Nanobody variants against a Vibrio YhcH/YjgK/YiaL family protein

The target was a YhcH/YjgK/YiaL family protein from Vibrio: MFFGNVERLEWSSILPKHFIEYIKQAQHIAESNENGRYDIDGDKVFCVIMTPETEPREERKTEIHRDYLDIQLILEGEETFGYSIETPQALLDKPEYTNDVLLFNEVGNESFISLRRGDFIIFYPGESHRPQCATKEPMMVRKLVVKVHRDLI

The starting binder was a nanobody, numbered sequentially along its chain: QVQLQESGGGLVQAGGSLRLSCTTSGFTHRLMTISWFRQAPGEEREFVGAINININITYYADSVKGRFTISRDNAKNTFYLQMNSLKTEDTAVYYCAAHKDPYFWAVDPDYVDYWGQGTQVTVSS

Co-folded model of the target and the binder:
């Protein structure tokens, strides 16, 4: 898990340069385009621009991915994410993921972080995260999610 | 809360066409995906297809790809399953389903948040 801000990229210098380039490309795409999927490097790197509504955290499920890393960047509004590094090995070892997602209700030692416009967070394959949690009241959030195939991590 | 109501089921001859409707009502603002499942007698519910309504992407099970299409009424909370070139093995109860999760999956019925009551489709030879 990595937390940063697009106006403070000097504090993200430990990230691979190609992650920074993907973030910049995705921001540029989002400036001129509606919600949808946009390829950056075929199906290995793409971004999804979406406008979900947040919910109370007790209404949200946590998730993990196997093959793709998430770079989630808030464009408008606020989103709170639950996260934990204590993903049970039994979930990591499950043979099947639906569309690269495994959903579940509980994870031990979960912490919460609130993101605002320009904030981004990176979840690696196997890192559990609970997206779309309301910070205060439910609200519409415009965000982009860059998916990076594990071969390019 | 969220309610899903299917309609348009019935009897049709093989090679024919049928259009199912799914009308959504209640607190629908958080729905991310509308999907169709079907269940033949003695079988598990099987995925048919889905539309992610936030990013407007559709996807289908291989068994129906090219024959079935999902669409949406722009002014209404109504979704359609257009079924063409129907076969006797398409005979089933068809369920509309809805998901709150933003990720492009609708295949696993265990993760469905809301189900409709179902509509019978019977394809005669």
């Amino acid at each position: 898990m990595f937390f940063g801000n697009v106006e403070r990229l000097e504090w993200s210098s430990i990230l691979p340069k190609h992650f920074i380039e993907y973030i910049k490309q995705a921001q540029h795409i989002a400036e001129s385009n509606e919600n949808g999927r946009y390829d950056i490097d075929g199906d290995k790197v793409f971004c999804v621009i979406m406008t979900p509504e947040t919910e109370p955290r007790e209404e949200r499920k946590t998730e993990i991915h196997r093959d793709y890393l998430d770079i989630q960047l808030i464009l408008e509004g606020e989103e709170t994410f639950g996260y934990s590094i204590e993903t049970p090995q039994a979930l990591l070892d499950k043979p099947e993921y639906t569309n690269d997602v495994l959903l579940f209700n509980e994870v031990g030692n979960e912490s919460f972080i609130s993101l605002r416009r320009g904030d981004f967070i990176i979840f690696y394959p196997g890192e559990s995260h609970r997206p779309q949690c309301a910070t205060k009241e439910p609200m519409m959030v415009r965000k982009l999610v860059v998916k990076v195939h594990r071969d390019l991590i | 809360q969220v309610q899903l109501q299917e309609s348009g089921g019935g009897l049709v001859q093989a090679g024919g066409s049928l259009r199912l409707s799914c009308t959504t009502s209640g607190f629908t603002h958080r729905l991310m995906t509308i999907s169709w499942f079907r269940q033949a007698p003695g079988e598990e519910r099987e995925f048919v297809g889905a539309i992610n309504i936030n990013i407007n992407i559709t996807y289908y099970a291989d068994s129906v790809k090219g024959r079935f299409t999902i669409s949406r009424d722009n002014a209404k909370n109504t979704f359609y399953l257009q079924m063409n070139s129907l076969k006797t093995e398409d005979t089933a109860v068809y369920y509309c389903a809805a998901h709150k999760d933003p990720y492009f999956w609708a295949v696993d019925p265990d993760y469905v948040d809301y189900w409709g009551q179902g509509t019978q489709v019977t394809v005669s030879s």

All structures and binding changes were computed predictions, not measurements.

The first candidate changed binder tryptophan 105 to glutamate in CDR3, where the indole had rested against target Asn99 and Leu103. Calculations indicated that the mutation favored complex formation, and it was carried forward. Glu105 touched only Asn99, and binder Tyr103 left target Val101. These losses did not explain the gain, though the large ring appeared dispensable.

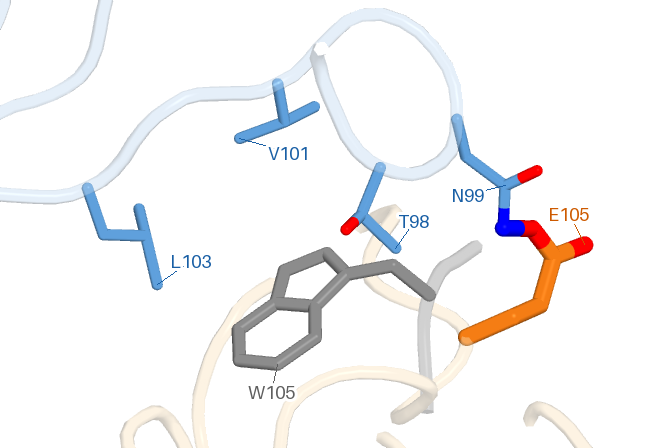
Tryptophan 105 (gray) to glutamate (orange), with target Thr98, Asn99, Val101 and Leu103 (blue). Throughout, dashed lines are the polar contacts of just the one model drawn; the text follows the consensus of the predictions, so the two can differ.

Next came tyrosine 111 to aspartate, also in CDR3. The tyrosine had packed against target Leu103 and hydrogen-bonded to its backbone. The mutation seemed to hurt predicted binding and was dropped. Aspartate still touched Leu103 but lost the hydrogen bond, and a short, charged side chain probably made a poor neighbor for leucine.

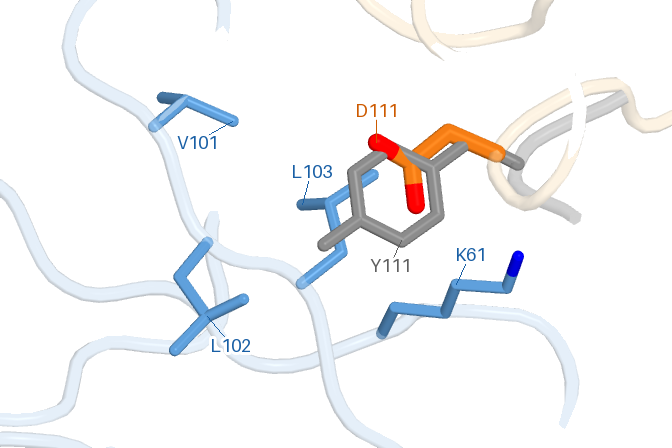
Tyrosine 111 to aspartate, with target Lys61, Val101, Leu102 and Leu103.

The third candidate combined glutamate 105 to serine, aspartate 110 to glycine and tyrosine 111 to histidine. These CDR3 residues had respectively touched target Asn99, grazed Lys61 and held Leu103. Carrying all three mutations, the nanobody was predicted to be a weaker binder than the running best. Ser105 and Gly110 made only glancing contacts, while His111 kept the hold on Leu103 and engaged Lys61. In CDR2, binder Asn54 lost target Asn35, Met50 and Thr51, which may have mattered, but no single mutation could be blamed.

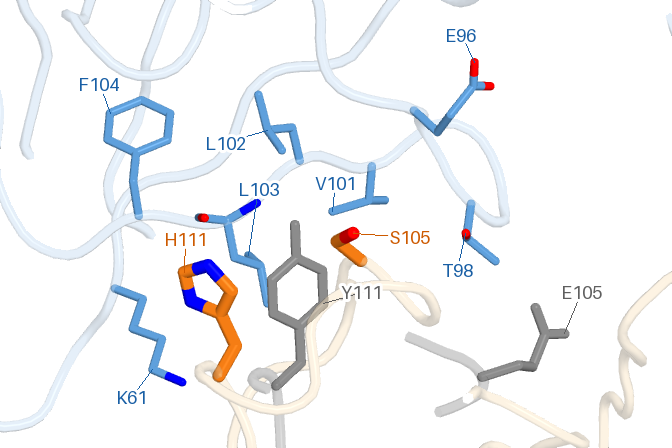
Tyrosine 111 to histidine and glutamate 105 to serine, with target Lys61, Thr98, Val101 and Leu103.

In CDR1, arginine 30 to asparagine replaced a residue that lay against target Glu53 and Glu55 and formed salt bridges with both. The modelled binder held on more loosely than the running best. Asparagine offered just a hydrogen bond to Glu55, suggesting that this acidic loop preferred a long, positive side chain.

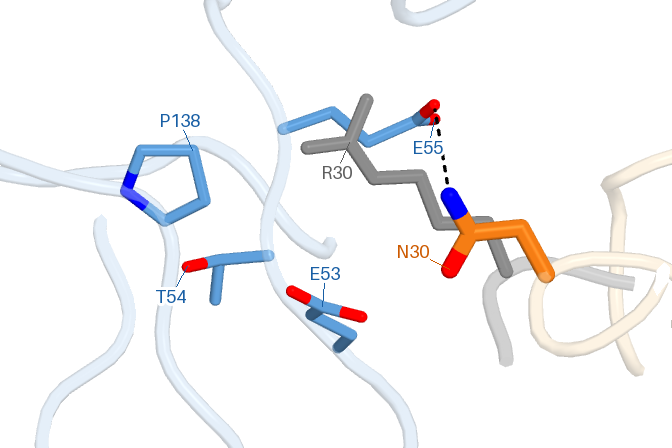
Arginine 30 to asparagine, with target Glu53, Thr54, Glu55 and Pro138.

In CDR2, asparagine 54 to glutamine lengthened a residue that touched target Met50 and hydrogen-bonded to Asn35 and the Thr51 backbone. By calculation, the mutation favored complex formation, and it joined Glu105 in the running best. Glutamine gave up Asn35, retained the other contacts and reached target Pro52. Its extra methylene plausibly improved the fit against the nonpolar methionine and proline.

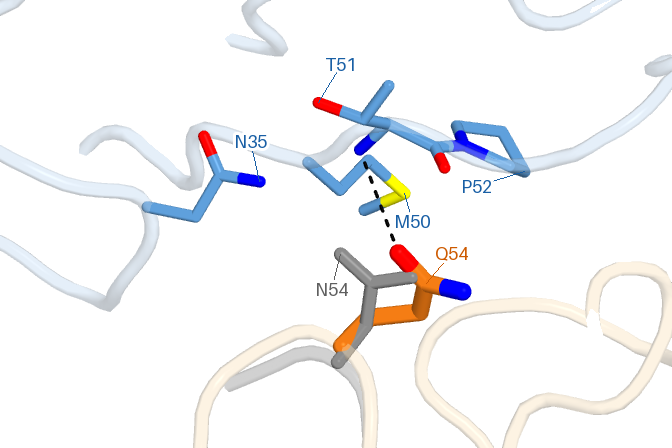
Asparagine 54 to glutamine, with target Asn35, Met50, Thr51 and Pro52.

Histidine 29 to tyrosine followed in CDR1. The histidine had leaned on target Met140 and shared a main-chain hydrogen bond with Glu53. The mutation appeared to harm predicted binding and was set aside. Tyrosine lay against Glu53 but lost both earlier interactions, and binder Gln54 parted from target Met50 and Pro52. The larger ring may have shifted the neighboring loops.

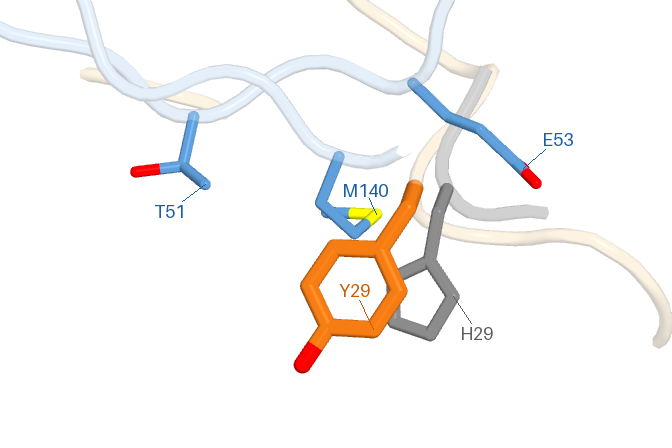
Histidine 29 to tyrosine, with target Thr51, Glu53 and Met140.

The seventh candidate joined threonine 28 to isoleucine in CDR1 with aspartate 101 to valine and proline 102 to isoleucine in CDR3. Thr28 had no lasting contact, and Pro102 only brushed target Arg60 and Glu63. Asp101 touched target Leu103 and formed a salt bridge with Arg60, but sat near the like charge of Glu63. This nanobody was predicted to be a far stronger binder than the running best, and all three mutations were kept.

Binder Val101 now nestled against target Val101 and Leu103, Ile102 skimmed target Val48 and Met50, and Ile28 remained unengaged. Binder Met32 met target Pro52, while binder Arg30 traded its Glu55 salt bridge for a backbone hydrogen bond to target Gln132. Replacing charge repulsion with hydrophobic packing was a plausible reason, although none of the mutations was tested alone.

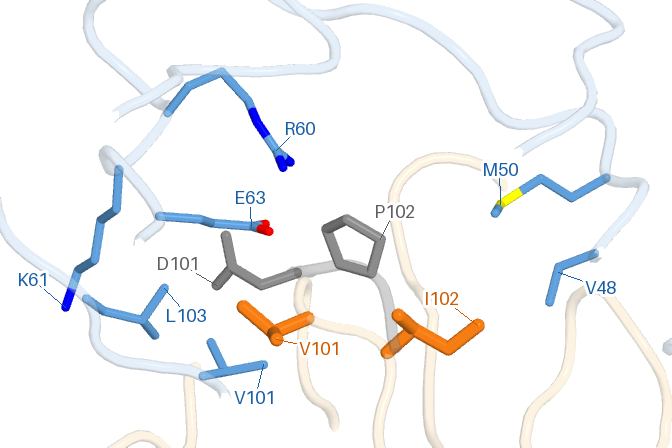
Aspartate 101 to valine and proline 102 to isoleucine, with target Val48, Met50, Arg60, Glu63, Val101 and Leu103.

Histidine 29 to serine revisited the binder's contact with target Glu53 and Met140. The modelled binder held on about as tightly as the running best, so histidine stayed. Serine preserved both the main-chain bond and the Met140 contact, which apparently needed no ring.

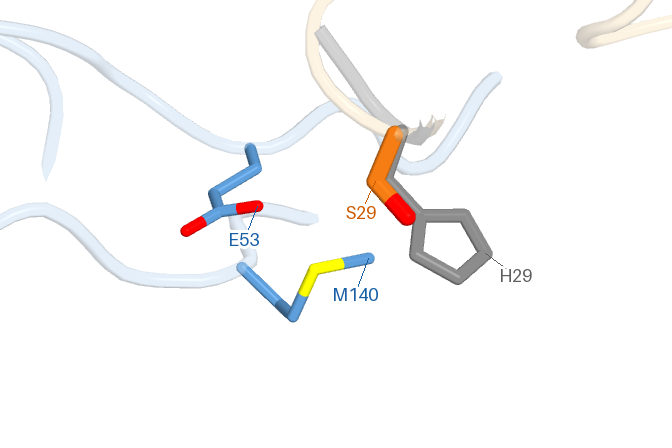
Histidine 29 to serine, with target Glu53 and Met140.

In CDR3, aspartate 108 to glutamate extended a residue that touched and hydrogen-bonded to target Thr98. Calculations indicated that the mutation was roughly neutral toward complex formation, and it was not adopted. Glutamate scarcely met Thr98, but new contacts nearby, including a bond from the binder's Phe104 backbone to target Asn99, may have compensated.

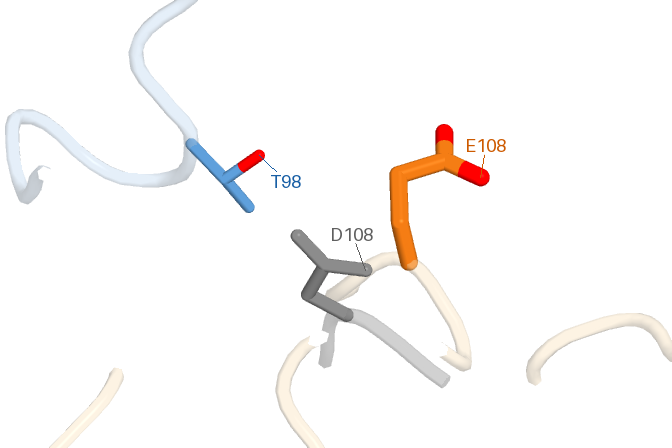
Aspartate 108 to glutamate, with target Thr98.

Aspartate 108 to leucine removed the charge from the same partner of target Thr98. It seemed not to matter for predicted binding, and aspartate remained. Leucine only grazed Thr98, and the Phe104 backbone bond appeared again, suggesting that the charge was unnecessary.

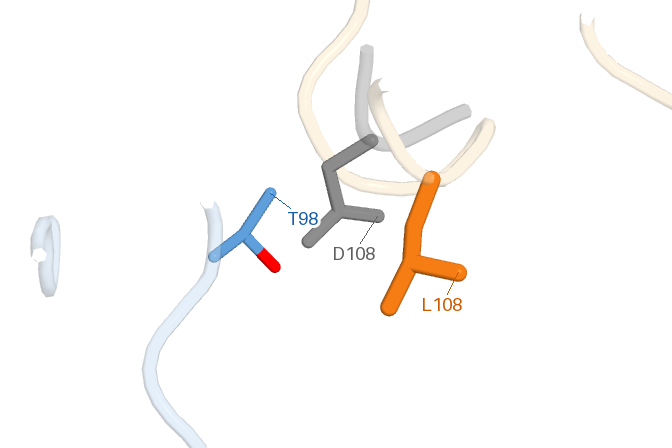
Aspartate 108 to leucine, with target Thr98.

Another candidate combined phenylalanine 27 to tyrosine, arginine 30 to leucine and aspartate 108 to asparagine. In CDR1, Phe27 had brushed target Glu53, while Arg30 paired with that glutamate and contacted target Glu55, Gln132 and Pro138. Asp108 had bonded to target Thr98. The result was predicted to be a weaker binder than the running best. Tyr27 found no stable partner, Leu30 touched only Glu55, Asn108 merely rested on Thr98, and binder His29 lost its bond to Glu53. Losing arginine was the likeliest cause, given the earlier single mutations, but its effect was not isolated here.

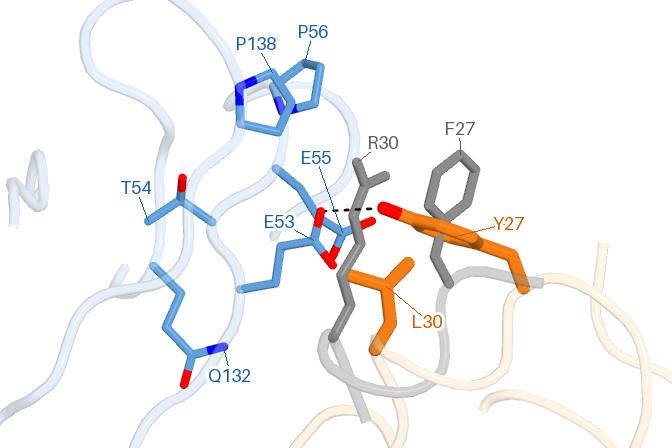
Arginine 30 to leucine and phenylalanine 27 to tyrosine, with target Glu53, Glu55, Gln132 and Pro138.

Aspartate 108 to glutamine exchanged the acid bonded to target Thr98 for a longer amide. The computed grip was about as tight as that of the running best, which stood. Glutamine made little contact with Thr98, perhaps offset once more by the bond from binder Phe104 to target Asn99.

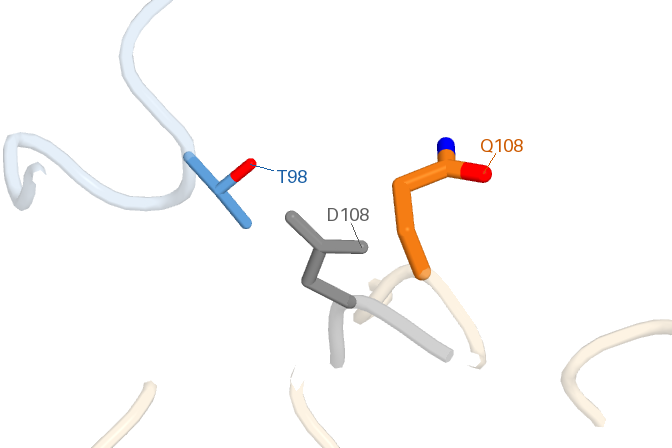
Aspartate 108 to glutamine, with target Thr98.

In CDR2, isoleucine 57 to serine shortened a side chain lying against target Arg37. Calculations showed essentially no effect on complex formation, and isoleucine was retained. Serine made no persistent contact, so that packing probably contributed little.

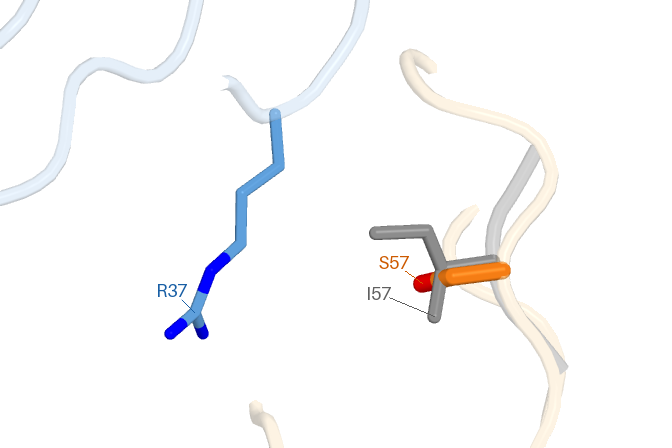
Isoleucine 57 to serine, with target Arg37.

Aspartate 108 to proline put a rigid ring where the binder had hydrogen-bonded to target Thr98. This seemed to make little difference to predicted binding and was not kept. Proline and binder Val107 both leaned on Thr98, and the Phe104 backbone bond formed, again implying that the aspartate's hydrogen bond was replaceable.

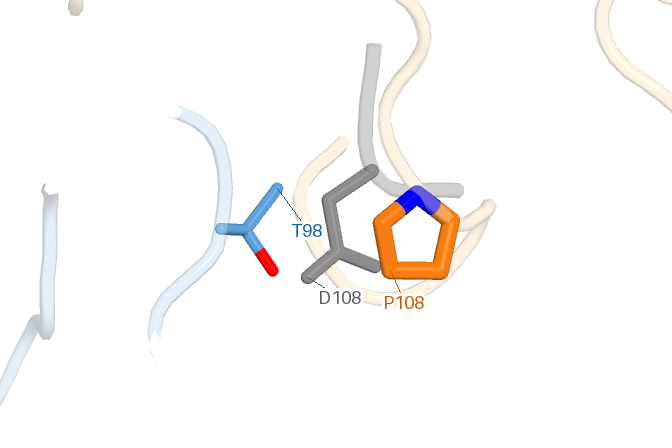
Aspartate 108 to proline, with target Thr98.

Alanine 106 to leucine enlarged a CDR3 residue whose backbone bonded to target Asn99. The nanobody was expected to bind much like the running best, so alanine stayed. Leucine only skimmed target Thr98 and Asn99, but binder Phe104 bonded to Asn99 and binder Arg30 regained its salt bridge with target Glu55, possibly balancing the loss.

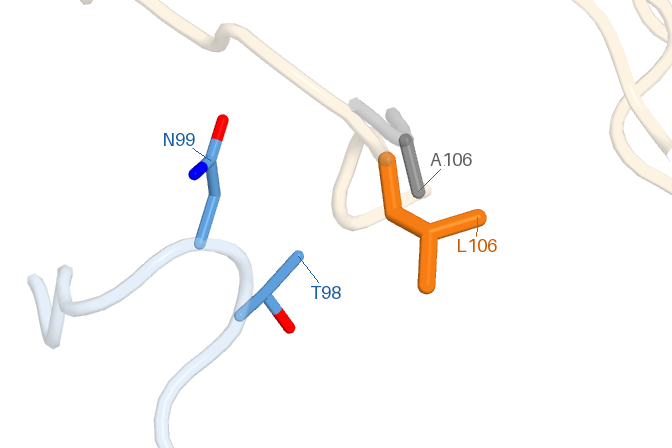
Alanine 106 to leucine, with target Thr98 and Asn99.

The best design overall was the seventh candidate, carrying Ile28, Gln54, Val101, Ile102 and Glu105, and it was predicted to bind far better than the start, through a confidently modelled interface: QVQLQESGGGLVQAGGSLRLSCTTSGFIHRLMTISWFRQAPGEEREFVGAINIQINITYYADSVKGRFTISRDNAKNTFYLQMNSLKTEDTAVYYCAAHKVIYFEAVDPDYVDYWGQGTQVTVSS

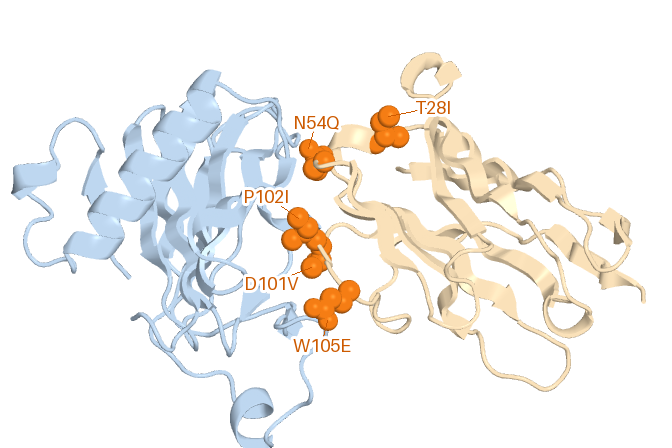
The final complex, with the target pale blue, the binder pale orange and side chains differing from the start as orange spheres.

Against this target, the predictions favored a long, positive side chain at binder position 30 facing target Glu53 and Glu55, with histidine or serine at 29 preserving the main-chain bond. They favored glutamine at 54 against target Met50 and Pro52, tyrosine at 111 against target Leu103, and glutamate over tryptophan at 105. Branched hydrophobic residues at 28, 101 and 102 were favored as a set, with 101 meeting target Val101 and Leu103. Binder positions 57, 106 and 108 tolerated the single mutations tried. The changes to avoid were removing Arg30, placing tyrosine at 29 or aspartate at 111, and probably putting an acid near target Glu63.